Designing a nanobody against the UPF0235 protein ENN05_02685

The target, UPF0235 protein ENN05_02685 from a Deltaproteobacteria bacterium: MWIRGSNDSTIVECRIHPNSSRDSIDGIKEDRLCVRLSAPPIEGRANKALIRFFSKQLHLAKARITIIQGEKSRIKVLCLEGIGTEEVLSGLSITL

The starting nanobody: EVQLVESGGGLVQAGGSLRLSCVASGINISGRLMAWYRQPPGNERDWVATIVGNETFYADSVKGRFTVSRDNAKNTLYLQMNSLEPEDTATYYCWDKRRNIWGQGTLVTVSS

Predicted structure:
Amino acid sequence: MWIRGSNDSTIVECRIHPNSSRDSIDGIKEDRLCVRLSAPPIEGRANKALIRFFSKQLHLAKARITIIQGEKSRIKVLCLEGIGTEEVLSGLSITL
Amino acid sequence: EVQLVESGGGLVQAGGSLRLSCVASGINISGRLMAWYRQPPGNERDWVATIVGNETFYADSVKGRFTVSRDNAKNTLYLQMNSLEPEDTATYYCWDKRRNIWGQGTLVTVSS
């Protein structure tokens, strides 16, 4: 499942679409959270934009957001420290 | 000085087990996001497992075979590796997110 964890930390599996008109959630496809980013498809810039997007949406410090897999891939795994799965779903406005 | 030192690597036959240790000094590892990565010969470093607080997460390739844990009293992170396969051959590294520091690595070789 694209979201895993408990009350203390959450893992999210994402698929990234850079060069979009704005930063937004584009739903869940193939059991991955689809994220649109306005940043160009240059790995380092897209990674920074992704971290900033989650930080803003979840009110979570950027230091608590880690790309643990897929640094050079459009399929990424994020670890979100100090936030549980229910709070993540609420912050992203996702109903399961 | 902050330092991570891995140990426990070696040569093992397929199907065998090893336990890796990562002894930390200069930091208290309790609760921190720490991870194991591995670098197969001639390849890039790949994520293996993460521990944060009391929660653990695993790459699909090792799930059910590997277990990450820590002993706060010994300031040591562990990776228990069971049912080892030749594809698990790699140098294994311990990583601390907060300080962004790596150990020197410990070599695991799995032979048929």

The site lies mostly on the target's strands. One part runs from Arg4 to Ile11, with a loop at Asn7 and Asp8. The other includes Thr66, Ile68, Gln69, Cys79 and Glu81, plus the helical Ala63. Numbering is sequential along each chain and follows no antibody scheme. All structures and changes in binding here are computed, not measured. Each step makes a substitution in the current lead, initially the starting nanobody.

1. How does Phe57→Ile change affinity for the target? It is predicted to lower it. In the binder's CDR2, Phe57 rests against target Gly5 and Ile11. Isoleucine keeps Ile11 and reaches Ile68 and Val77, but leaves Gly5. A flat ring may cover the backbone at a glycine better than a branched chain can.

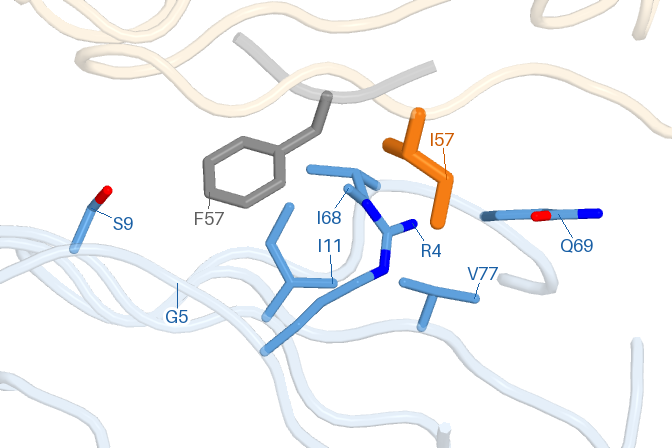
Phe57→Ile, with the old side chain gray, the new one orange and target residues, including Gly5, Ile11, Ile68 and Val77, blue. These views use one predicted model apiece and draw its polar contacts as dashes; the text goes by what most predictions agree on, which may be fewer bonds.

2. Does Phe57→Tyr make this a better or a worse binder? A worse one, by prediction. Tyrosine hydrogen-bonds to target Arg4 and meets Ile68 and Val77, giving up Gly5 and Ile11. Binder Arg98 also comes near the similarly charged target Arg64. Accommodating the hydroxyl seems to displace the ring, so aromatic character alone is not enough.

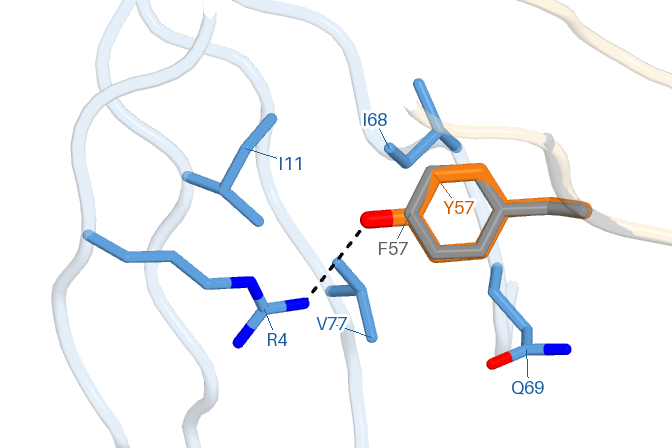
Phe57→Tyr near target Arg4, Ile68 and Val77, with the old binder laid onto the new pose.

3. Could Phe57→Leu weaken the interaction? Yes, it is expected to. Leucine holds on to target Ile11 but loses Gly5, suggesting that this spot needs phenylalanine's shape as well as its hydrophobicity.

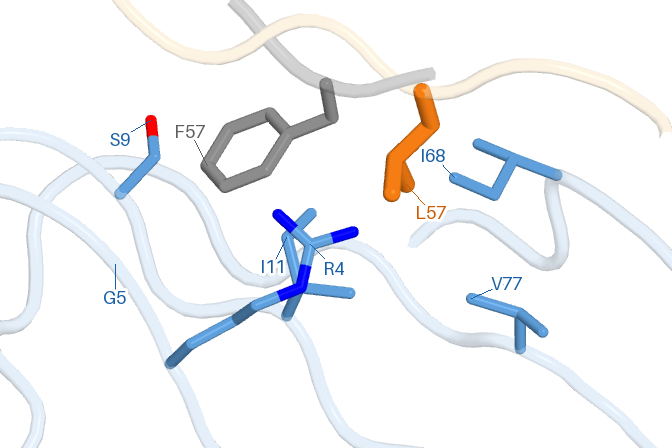
Phe57→Leu beside target Gly5 and Ile11.

4. What does Leu33→Ala do to affinity? Predicted affinity falls sharply. Leu33, in the binder's CDR1, lies against target Cys79 and Glu81, whereas the alanine variant cannot be placed reliably on the target. A lone methyl group is probably too small to fill leucine's space.

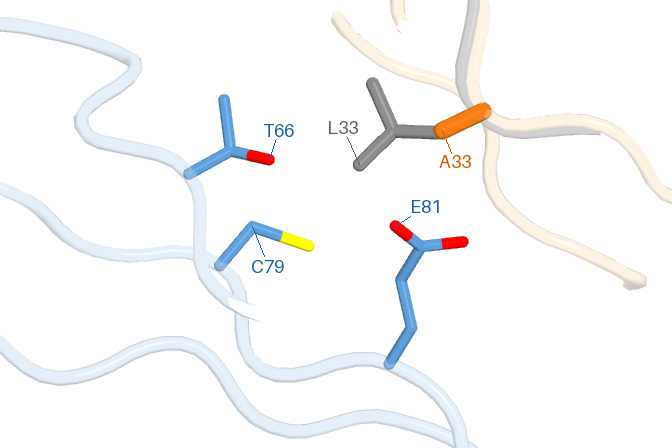
Leu33→Ala near target Thr66, Cys79 and Glu81, with the variant laid onto the earlier pose.

5. Is the binder better or worse with Val52→Tyr? It is predicted to be much worse. Val52, in CDR2, sits against target Glu81. With tyrosine the binding arrangement is uncertain, so crowding by the large ring is only a plausible explanation.

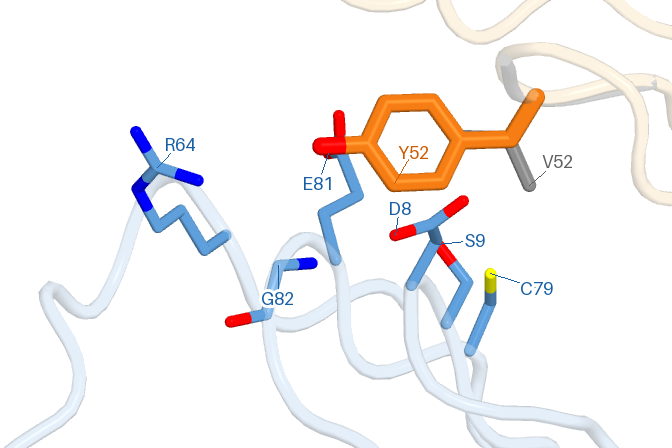
Val52→Tyr near target Ser9, Cys79 and Glu81, with the variant laid onto the earlier pose.

6. Might Tyr58→Phe weaken the interaction? Yes, modelled binding is weaker. This CDR2 tyrosine only grazes target Arg4, and phenylalanine, lacking the hydroxyl, only grazes Gln69. Such faint contacts do not explain the loss. The starting nanobody remains the current lead.

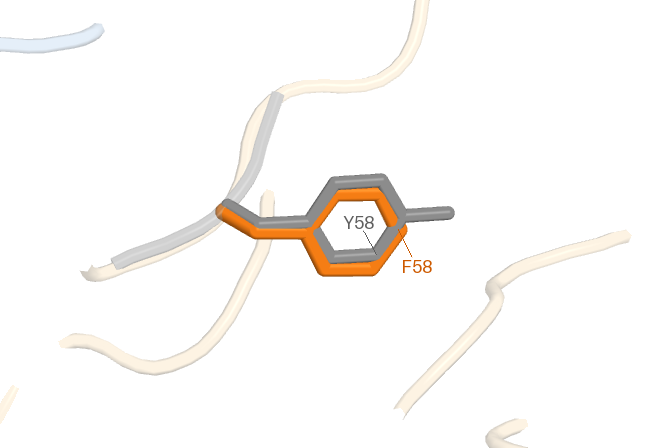
Tyr58→Phe, with the old binder laid onto the new pose and no target residue close enough to draw.

7. How does Glu55→Asn change affinity? It is predicted to raise it, and the variant becomes the current lead. In CDR2, Glu55 hydrogen-bonds to target Ser6 and the backbone of Ser9. Asparagine bonds to Ser6 and Asp8 and, like glutamate, rests on Ser9. A neutral amide plausibly suits this acidic loop better, since it can donate a hydrogen bond where a carboxylate would be repelled.

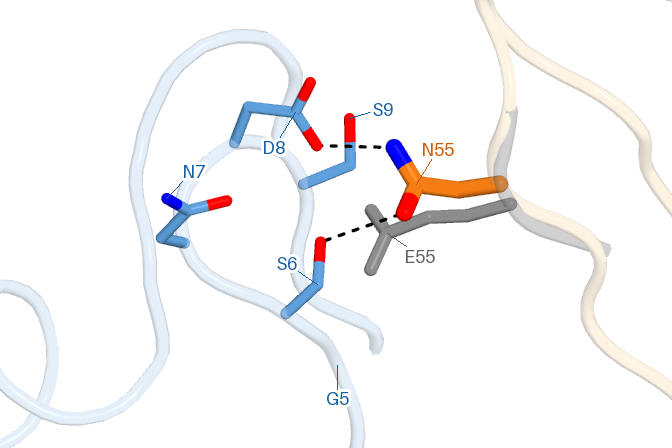
Glu55→Asn beside target Ser6, Asp8 and Ser9.

8. Would you expect a better or a worse binder from Gly53→Arg? The prediction is a better one, so Arg53 joins Asn55 in the current lead. This CDR2 glycine has no lasting contact with the target. Arginine lies near the positive target Arg64, while binder Asp60 approaches the negative target Glu13. Both pairings should repel, leaving the gain unexplained.

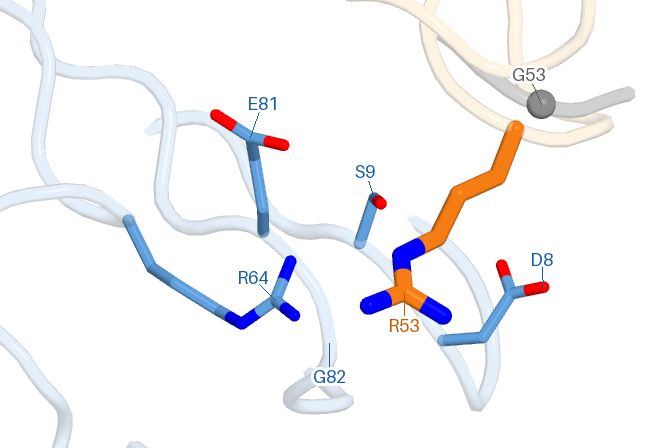
Gly53→Arg near target Asp8, Arg64 and Glu81.

9. Could Leu33→Ile loosen the hold on the target? Yes, it is predicted to do so severely. Leucine's packing against target Cys79 and Glu81 gives way to a complex with no dependable arrangement. The two side chains are the same size, so isoleucine's branch next to the backbone may be what spoils the fit.

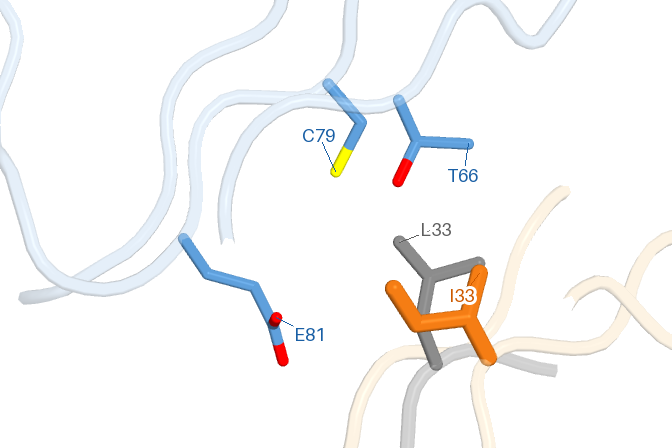
Leu33→Ile beside target Thr66, Cys79 and Glu81.

10. How does Phe57→Leu affect affinity now that Arg53 and Asn55 are present? Computed affinity drops steeply. In the current lead, the ring spans target Gly5, Ser9, Thr10 and Ile11, while the leucine variant finds no convincing placement. The penalty exceeds that in step 3, perhaps because there is now a broader contact to lose.

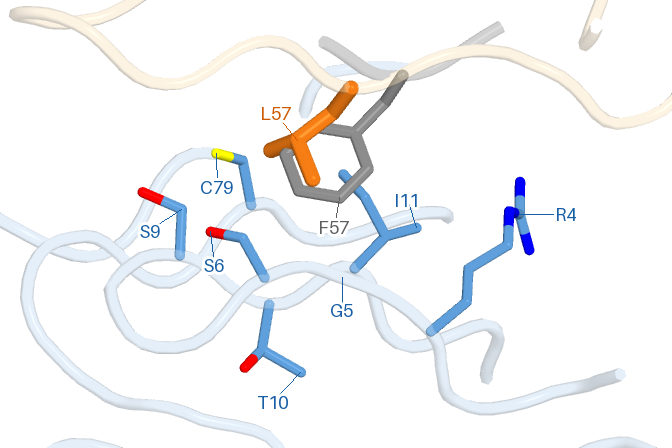
Phe57→Leu among target Gly5, Ser9, Thr10 and Ile11.

11. Does Phe57→Lys give a better or a worse binder? A far worse one is predicted. The ring that covers target Gly5 and Ser9 through Ile11 is gone, and the binder's position becomes uncertain. A flexible, charged chain is presumably a poor cover for a patch that suits a flat, nonpolar group.

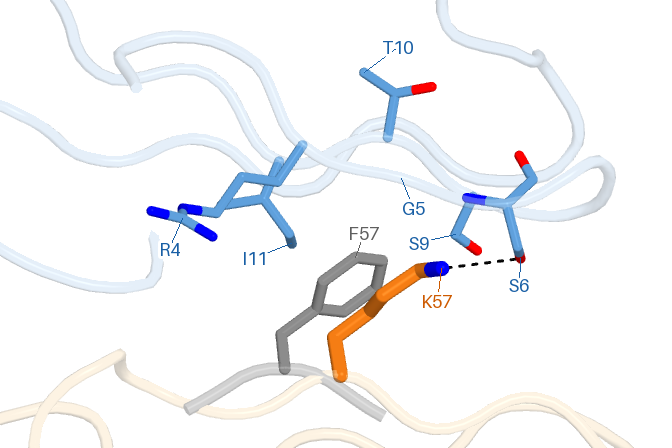
Phe57→Lys near target Arg4, Gly5 and Ile11.

12. Could Asn54→Arg weaken the interaction? Yes, the expected loss is large. Asn54, in CDR2, brushes target Asp8, but arginine finds no stable partner despite its opposite charge. Binder Phe57 also loses target Thr10, although binder Asp60 escapes its unfavorable neighbor, target Glu13. A shift in CDR2 is possible, but these contacts hardly account for so large a drop.

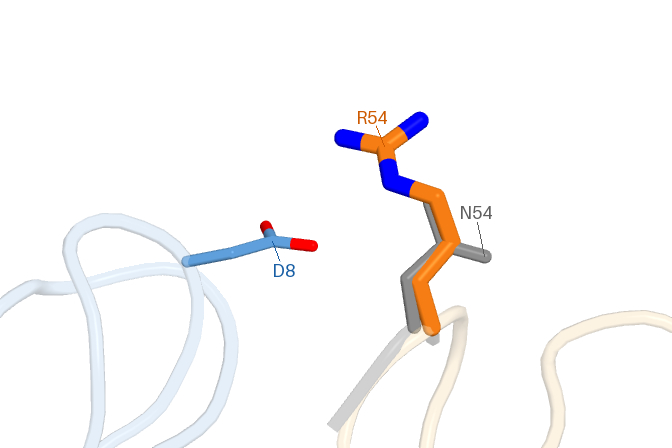
Asn54→Arg beside target Asp8.

13. What happens to affinity with Leu33→Asn? It is predicted to fall a long way. Asparagine still lies against target Glu81 and even hydrogen-bonds to it, but leucine's contact with Cys79 disappears. Together with alanine and isoleucine, this suggests that the position needs leucine's particular nonpolar shape.

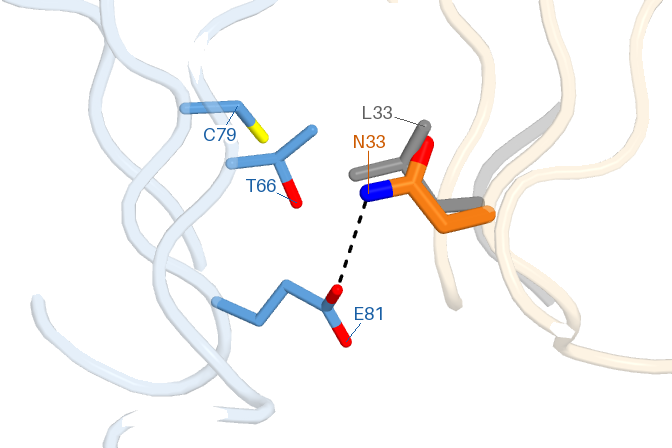
Leu33→Asn beside target Cys79 and Glu81.

14. Is the binder better or worse for Lys97→Arg? Worse, as modelled. In CDR3, Lys97 hydrogen-bonds to the target's Ala63 backbone and to Thr66, against which it also lies. Arginine keeps all this, adding packing against Ala63 and a bond to the Ile65 backbone, while binder Asp60 gains a salt bridge to target Arg4. These added contacts leave the decline unexplained, and lysine stays.

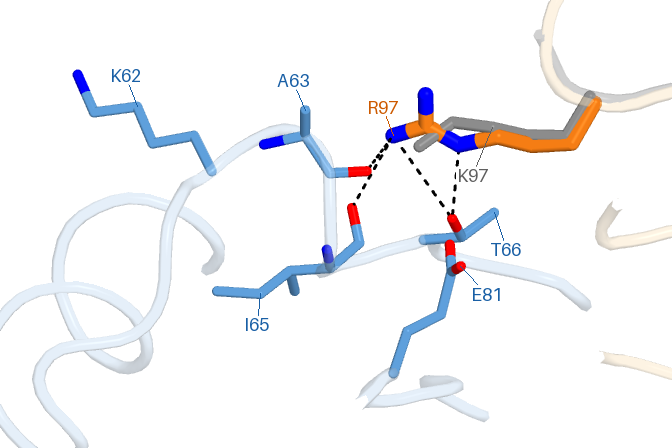
Lys97→Arg near target Ala63, Ile65 and Thr66.

15. Might Asn55→Leu weaken binding? Yes, predicted binding is far weaker. In the current lead, Asn55 hydrogen-bonds to target Ser6, Asp8 and Ser9. Leucine merely leans on Asp8 and Ser9, and binder Phe57 loses target Thr10. Nonpolar bulk probably suits this polar loop badly and may disturb the packing next door.

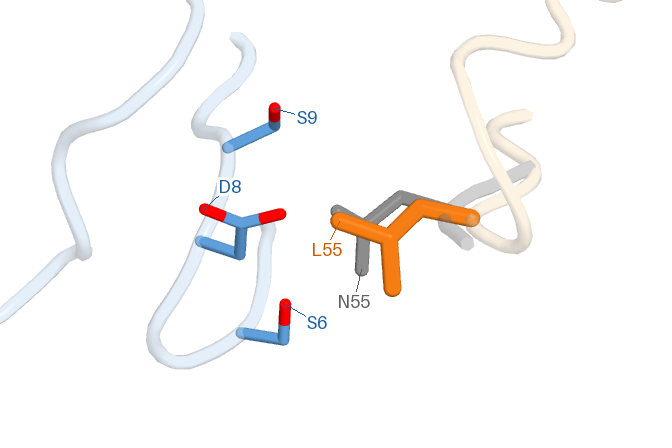
Asn55→Leu beside target Ser6, Asp8 and Ser9.

16. How does Asn55→Gly change affinity? It is predicted to raise it greatly, and the variant becomes the current lead. Glycine gives up the bonds to target Ser6, Asp8 and Ser9 and only skims Ser6 and Asn7. Its binder neighbors take over: Asn54 packs against and hydrogen-bonds to target Asp8, and the Thr56 backbone bonds to target Ser6. Glycine may let CDR2 turn more easily and settle closer. That would fit the other residues tried here, since asparagine tolerates unusual turn angles better than glutamate or leucine.

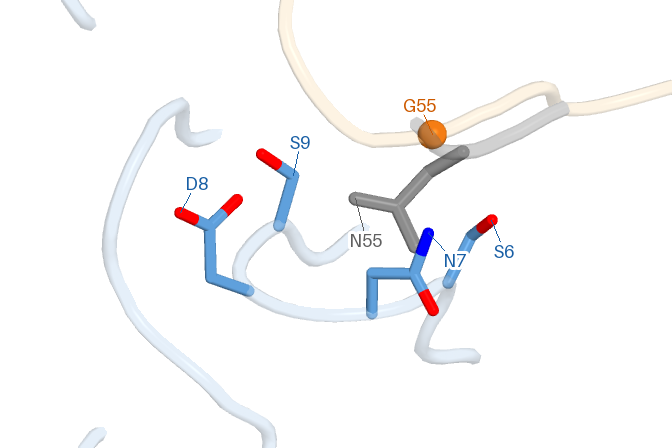
Asn55→Gly beside target Ser6, Asn7, Asp8 and Ser9.

The best design overall carries Gly53→Arg/Glu55→Gly and is predicted to bind far better than the start, with a confidently modelled interface.

Its sequence: EVQLVESGGGLVQAGGSLRLSCVASGINISGRLMAWYRQPPGNERDWVATIVRNGTFYADSVKGRFTVSRDNAKNTLYLQMNSLEPEDTATYYCWDKRRNIWGQGTLVTVSS

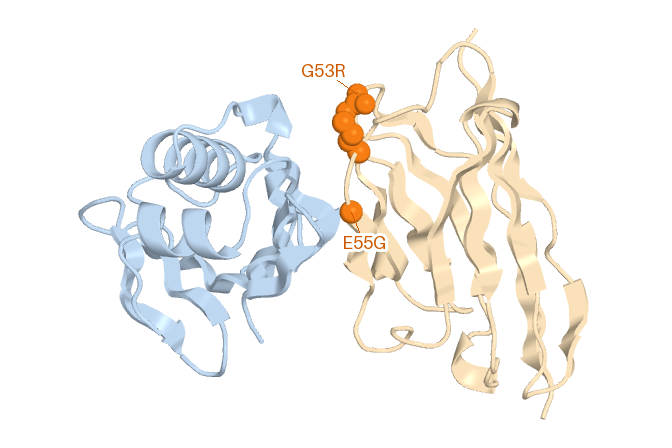
The final complex, with the target pale blue, the binder pale orange and Gly53→Arg/Glu55→Gly marked by orange spheres.

For this target, the predictions favor closely fitted nonpolar side chains: binder Phe57 over target Gly5, Ser6, Ser9 through Ile11 and Cys79, Leu33 against target Thr66, Cys79 and Glu81, and a compact Val52 beside target Glu81. Binder Tyr37 and Trp47 meet the target around Ile68, and Trp95 covers target Thr66, though no step tests these aromatics.

Along the target's Arg4 to Asp8 stretch, the predictions favor glycine at binder position 55, with hydrogen bonds coming from Asn54 and the backbones of Thr56 and Tyr58, and a salt bridge from Asp60. They also prefer binder Lys97 at target Ala63 and Thr66 and, for unclear reasons, arginine at 53 and tyrosine at 58. They argue against reshaping or adding polarity at 33 and 57, a large ring at 52, arginine at 54 or 97, and an acidic or bulky nonpolar side chain at 55.